# Designing a minibinder against a phage-like protein

Target, a phage-like protein: MTYRNVVSAVVRALAAETINSAGGCDFEPKVQCAKQKGEIVGKEAAFLTDCWVFGRLHKGLEASQWRALVAKFSTHTDRKHAAIAELTRAIRSPAPERFRHCAVVTWALPKLPGVEGKRSTNVLPAAWYELDNWSDEPHPIKTQERWRREIRKSLESAVDNALQAAQEILDQEDLIGTEAA

Starting minibinder: MKKSEKKVEKAAKEFEEILGKIEYSYIEQDEGVVLIVKKDNLTIYFMIQNDDSVFLMIFKDGVLVAIAS

Co-folded model of the target and the binder:
Amino acid sequence: MTYRNVVSAVVRALAAETINSAGGCDFEPKVQCAKQKGEIVGKEAAFLTDCWVFGRLHKGLEASQWRALVAKFSTHTDRKHAAIAELTRAIRSPAPERFRHCAVVTWALPKLPGVEGKRSTNVLPAAWYELDNWSDEPHPIKTQERWRREIRKSLESAVDNALQAAQEILDQEDLIGTEAA
Amino acid sequence: MKKSEKKVEKAAKEFEEILGKIEYSYIEQDEGVVLIVKKDNLTIYFMIQNDDSVFLMIFKDGVLVAIAS
């Protein structure tokens, strides 16, 4: 089984953090008290492949790279928020910590055009997307816009670096489909 | 008995020592062997790679709660 590209592989691997237990779409093989060799079906095979990728990336990426991918792509609420908190502490910016936190959170959970396009189930309250709410003290709007822009640029650079490293790991495993450049 | 079956039996006994009575099965893949353990609302994927390194994912009510390697 191969993935279309590295982003698809990362999205699928991080989606494996939540098992869908619906009937005929059950990702878990049936188990018994006695030992038993299981039989793989299509959706179970895909899920296990996603788990193998999860394990390879978790082991092979640097902690900062792993956090960048979790913050950007995870749908697991607790793990995504933990990664956001760690990225907030790591960001080099003159902006206050609350401002940095709001910039990271709104980057990780962006306001999307068309709410039916659910990339994230955790849509933030509208007030979170208002720049004036990110500071306890007033700051010039141009300063706040510059801080947000530079923080987001740093975050996207960290994600791009992490995706490049993930690509290298997965290329060694021959898991990425070779669509011509 | 195959090597993979012996590895699975050893791992399953260790899980039984920790958790008490369990249900388990295993799946062989090109990447390695996956031992799947069920106890109450926990599902454990214990993945044994071909080089014998291990990776563990623990789900509670279908949500990942622990990782180990």
């Amino acid at each position: 089984m191969t993935y279309r590209n590295v982003v698809s592989a990362v999205v699928r691997a991080l989606a494996a953090e939540t098992i869908n237990s619906a009937g005929g779409c059950d990702f878990e093989p049936k188990v018994q008290c006695a030992k038993q060799k299981g039989e793989i079906v299509g959706k179970e095979a895909a899920f296990l492949t996603d788990c193998w990728v999860f394990g390879r990336l978790h082991k092979g990426l640097e902690a900062s790279q792993w956090r960048a991918l979790v913050a950007k792509f995870s749908t697991h609420t607790d793990r995504k928020h933990a990664a956001i908190a760690e990225l907030t502490r790591a960001i080099r910016s003159p902006a206050p910590e609350r401002f940095r936190h709001c910039a990271v959170v709104t980057w990780a959970l962006p306001k999307l055009p068309g709410v039916e396009g659910k990339r994230s189930t955790n849509v933030l309250p509208a007030a979170w997307y208002e720049l004036d709410n990110w500071s306890d003290e007033p700051h010039p709007i141009k300063t706040q816009e510059r801080w947000r822009r530079e923080i987001r640029k740093s975050l996207e650079s960290a994600v791009d670096n992490a995706l490049q490293a993930a690509q290298e790991i997965l290329d060694q495993e021959d898991l990425i489909g070779t669509e011509a450049a | 008995m195959k090597k993979s079956e012996k590895k699975v039996e050893k791992a399953a006994k260790e899980f039984e020592e920790i958790l008490g009575k369990i249900e388990y099965s295993y799946i062989e893949q090109d990447e390695g062997v996956v031992l799947i353990v069920k106890k109450d609302n926990l599902t454990i994927y214990f993945m044994i790679q071909n080089d014998d390194s291990v990776f563990l994912m623990i789900f509670k009510d279908g949500v990942l709660v622990a990782i180990a390697s």

All structures and binding effects here are computed estimates, and only experiments could confirm them.

## The binder's first strand and outer positions

Trial 1. Is the Q29E variant predicted to be a better binder than the starting design?

Prediction: No, far worse. Q29, on the binder's first strand, lies against target I40 and L48 and hydrogen-bonds to target W52. With glutamate, the model finds no reliable way to dock the binder. The shape hardly changes, so the likely problem is a negative charge among hydrophobic neighbours, along with the loss of the amide's hydrogen-bond donor.

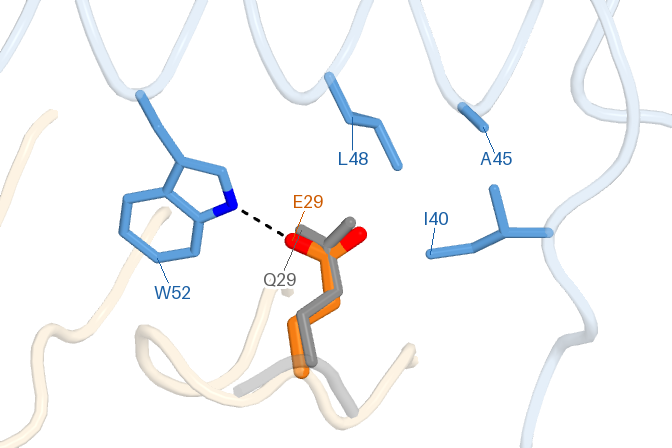
Binder Q29E near target I40, A45, L48 and W52, with the old side chain gray, the new one orange and target residues blue. Here and below, any dashes link polar atoms that lie close in one sampled model; a bond that most other predictions lack is treated as absent in the text.

Trial 2. Is the binder improved by K21T and V63K?

Prediction: It appears so. In a binder loop, K21 touches target C33, whereas threonine makes no lasting contact. On strand 5, V63 rests on target H76, while lysine only grazes target E17, T18 and H76. These contacts do not explain the gain, and neither mutation can be credited alone. Both carry forward into the incumbent, the best design so far.

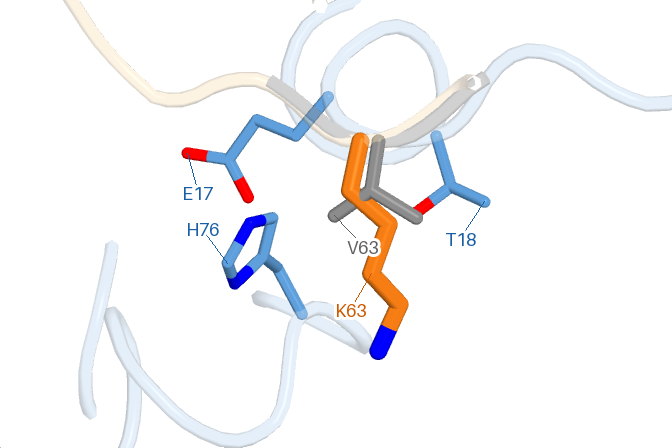
Binder V63K near target E17, T18 and H76.

## The sheet face over the target's F47–H58 stretch

Trial 3. Do E9R and M57W make the binder hold the target better?

Prediction: No, it binds far worse. Binder E9, in the helix, has no stable target contact in the incumbent, while M57 on strand 4 sits against target C51 and F54. The variant has no dependable pose. A rigid tryptophan may not fit where flexible methionine does, though the charge reversal at position 9 could also contribute.

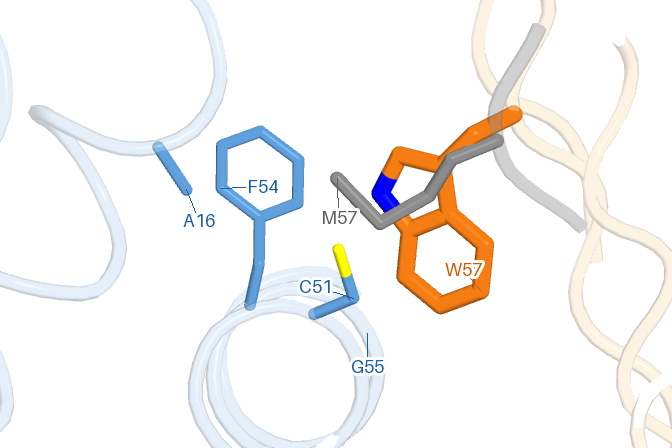
Binder M57W near target A16, C51, F54 and G55.

Trial 4. Do E9K and Y45K make this a better binder?

Prediction: No, a much worse one. Binder E9 again has no persistent contact to lose, but Y45 on strand 3 covers target F47 and L48. No convincing complex emerges. Replacing a ring with a charged chain on this hydrophobic patch is a plausible cause, although the two mutations are not separated.

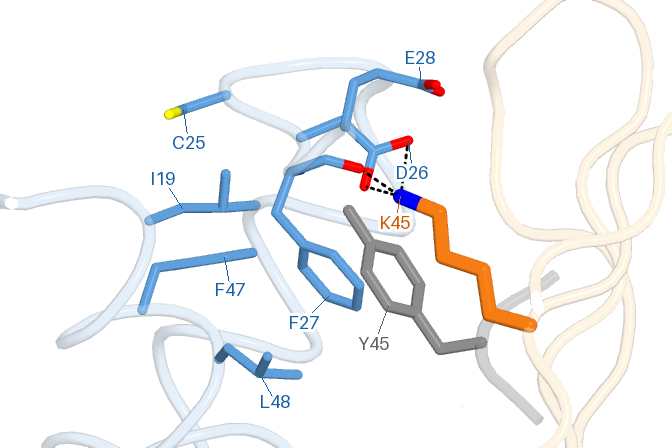
Binder Y45K near target I19, F27, F47 and L48.

Trial 5. Is the variant with I22R and F59V an improvement or a regression relative to the incumbent?

Prediction: A large regression. Binder loop residue I22 has no regular contact with the target, while F59 on strand 4 reaches target A16, E17 and I19. The variant cannot be placed with confidence. Valine may be too short to span that gap, and arginine could disturb the binder's own packing.

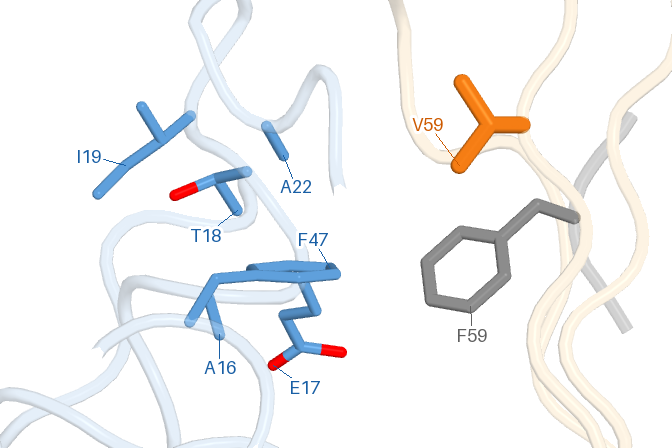
Binder F59V near target A16, E17, I19 and F47.

Trial 6. If T21K and I67L were made, would binding suffer?

Prediction: Yes, severely. Binder T21 makes no sustained target contact, and I67 on strand 5 leans on target F54 and H58. The model no longer settles on a binding mode. Since the starting design docks with lysine at position 21, suspicion leans toward I67L: leucine branches differently and favors strands less than isoleucine does. This pair cannot settle the matter.

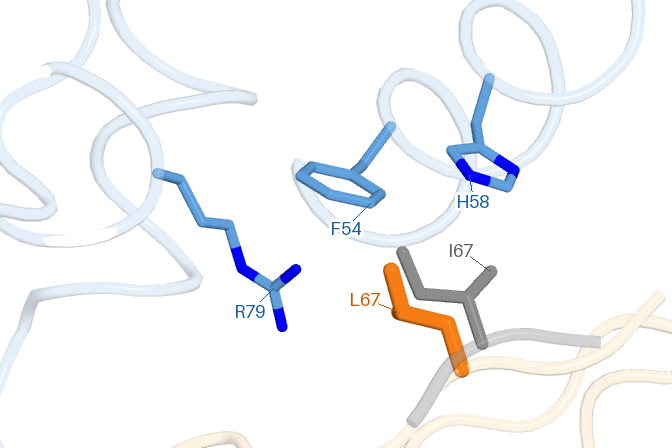
Binder I67L near target F54, H58 and R79.

## The strands flanking the sheet's center

Trial 7. Is the I27S variant predicted to be the better binder?

Prediction: No, worse. I27 on the binder's first strand contacts target I40 and L48. Serine keeps the contact with I40 but loses L48, suggesting that this position needs enough hydrophobic bulk to bridge the two.

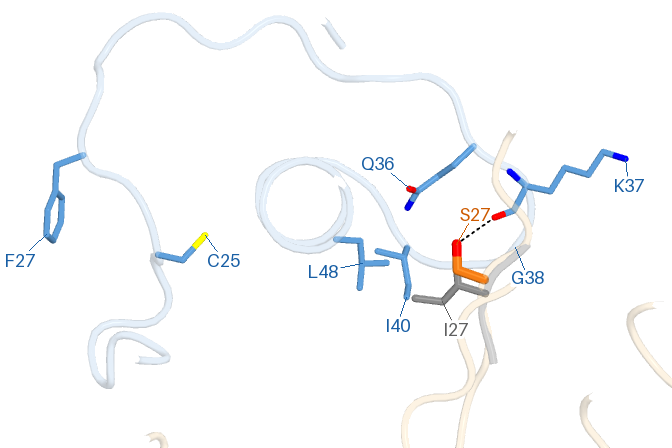
Binder I27S near target G38, I40 and L48.

Trial 8. Is the binder improved by Y24F and I36L?

Prediction: It appears not; binding worsens sharply. Binder Y24 on strand 1 only brushes target K35 and Q36, and binder I36 on strand 2 has no consistent target contact. Yet these conservative mutations leave no trustworthy pose. The contacts offer little explanation, and an effect on the binder's own sheet is only a possibility.

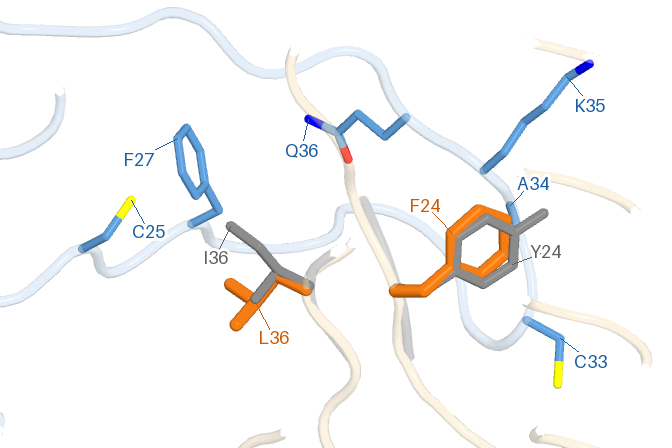
Binder Y24F and I36L, overlaid on the earlier design's pose, near target F27, A34, K35 and Q36.

Trial 9. Does L64I make the binder hold the target better?

Prediction: No, it binds far worse. Binder L64 on strand 5 nestles against target E17, F54 and R79, and its backbone hydrogen-bonds to target E17 and H76. With isoleucine, the docking becomes uncertain. The two side chains are equally large, so shape probably matters: branching next to the backbone may crowd those hydrogen bonds or spoil the fit.

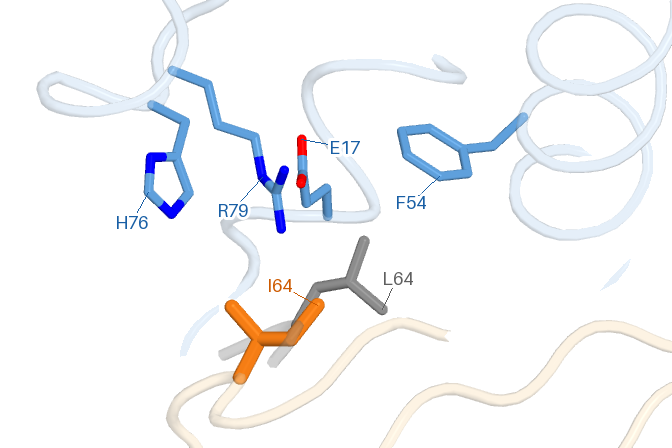
Binder L64I near target E17, F54, H76 and R79.

## The aromatic contacts and their neighbours

Trial 10. Do Y45F and K63V make this a better binder?

Prediction: Yes, a much better one. Binder Y45 contacts target F47 and L48, and phenylalanine adds target F27 and C51. Losing the hydroxyl may let the ring settle into this nonpolar patch. Restoring binder V63 exchanges lysine's glancing contacts for packing against target H76.

Elsewhere, binder Q29 gains a hydrogen bond to the backbone of target A45. Binder K38 gains one to the backbone of target D26 and meets target P29, while binder L64 loses touch with target R79. The credit belongs to the pair, and both mutations join the incumbent.

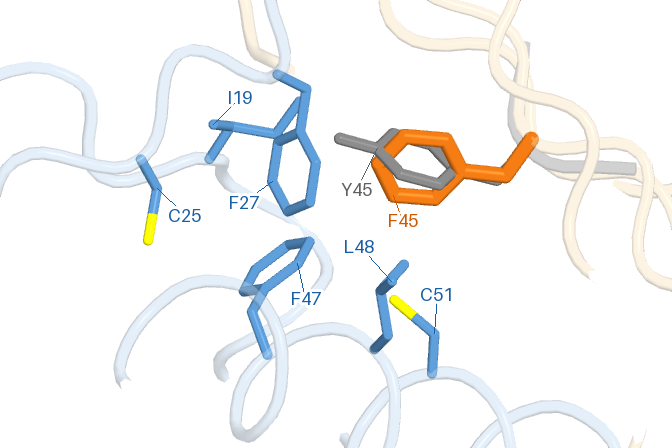
Binder Y45F near target F27, F47, L48 and C51.

Trial 11. Is the variant with M57Y and F59V an improvement or a regression relative to the incumbent?

Prediction: A large regression. On the binder's fourth strand, M57 meets target C51 and F54, and F59 now meets target E17, I19 and F47. The variant yields no credible pose. This echoes trials 3 and 5, consistent with a ring crowding position 57 or valine underfilling position 59, but neither change is ever tested alone.

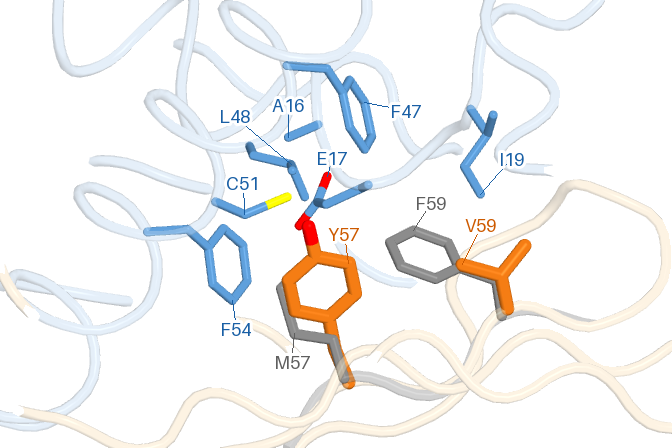
Binder M57Y and F59V, overlaid on the earlier design's pose, near target E17, I19, F47, C51 and F54.

Trial 12. If Q49Y were made, would binding suffer?

Prediction: No, it would improve. Q49 on the binder's third strand touches only target W52. Tyrosine lies against both W52 and R56 of the target and hydrogen-bonds to their backbone. Binder D51 also gains a salt bridge with target R56, and binder F55 reaches target H58. A broad ring with a polar tip seems well suited to this part of the target helix. Q49Y joins the incumbent.

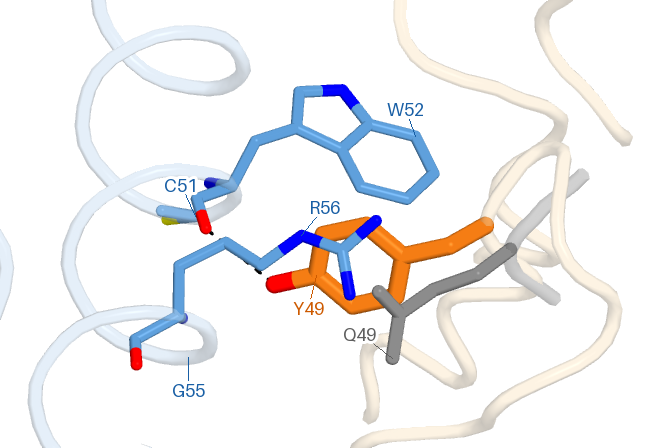
Binder Q49Y near target C51, W52, G55 and R56.

Trial 13. Is the variant with K38R and Y49F predicted to be the better binder?

Prediction: No, far worse. Binder K38 on strand 2 forms a salt bridge with target E28, hydrogen-bonds to the backbone of target D26 and touches target P29. Arginine gives these up for packing and a hydrogen bond to the backbone at target F27.

Binder F49 still covers target W52 and R56 and adds target K59, but lacks tyrosine's hydrogen bonds. The bond from binder Q29 to target A45 also disappears. Lost polar contacts at either mutated site could account for the decline.

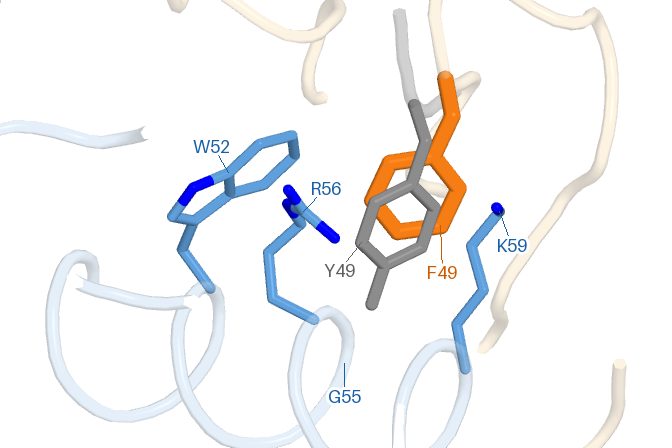
Binder Y49F, with the old binder overlaid on the new pose, near target W52, G55, R56 and K59.

Trial 14. Is the binder improved by Y26E and L64D?

Prediction: It appears not; binding worsens greatly. Binder Y26 on strand 1 lies along target Q36 and K37 and pairs backbone to backbone with target G38. Glutamate keeps none of this. Binder D64 touches target H76 but loses leucine's packing and backbone hydrogen bonds, and sits near the similarly charged target D78.

The hydrogen bonds from binder Q29 to target A45 and from binder K38 to target D26 vanish too. Both edges of the sheet appear to loosen, so neither mutation can be singled out.

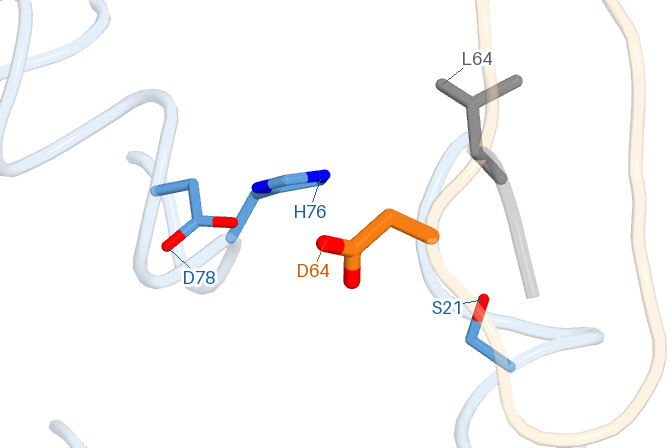
Binder L64D, with the old binder overlaid on the new pose, near target S21, H76 and D78.

Trial 15. Does F55I make the binder hold the target better?

Prediction: No, it binds worse. Binder F55 on strand 4 spreads across target F54, G55 and H58. Isoleucine keeps F54 and G55 but misses H58. A flat ring probably covers the space over the glycine better and reaches farther along the helix.

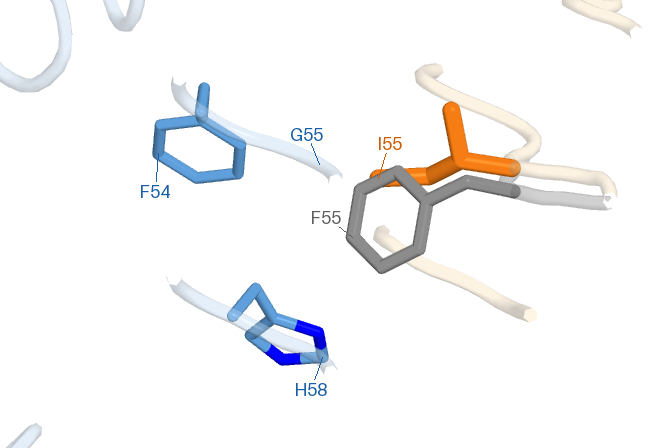
Binder F55I near target F54, G55 and H58.

## The interface as a whole

The best design comes from trial 12 and carries K21T, Y45F and Q49Y. It is predicted to bind far better than the starting design, with a confidently modelled interface.

Its sequence: MKKSEKKVEKAAKEFEEILGTIEYSYIEQDEGVVLIVKKDNLTIFFMIYNDDSVFLMIFKDGVLVAIAS

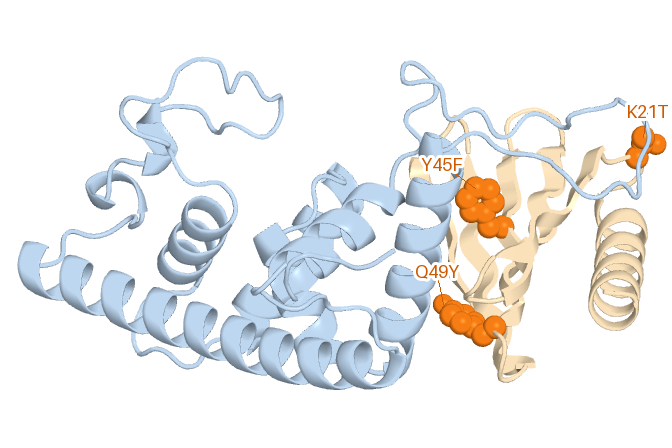
The final complex, with the target pale blue, the binder pale orange and side chains that differ from the start as orange spheres.

The predictions favor a largely hydrophobic sheet laid across the target helix that bears F47, L48, C51, W52 and F54. On the binder, that means a bulky nonpolar residue at position 27, aromatic rings at 55 and probably 45 and 59, and likely a flexible methionine at 57 and isoleucine at 67. Binder V34 and M47 complete this surface, though neither is varied.

Around that core, the predictions favor neutral glutamine at binder position 29, tyrosine at 49 beside target W52 and R56, and probably lysine at 38 facing target E28. Binder Y26 and L64 hold the sheet's edges through backbone hydrogen bonds to target G38 and E17.

The predictions argue against placing charge on the hydrophobic face, shrinking side chains that bridge several target residues, and assuming that similar residues are interchangeable: even leucine to isoleucine at binder position 64 brings a large predicted loss.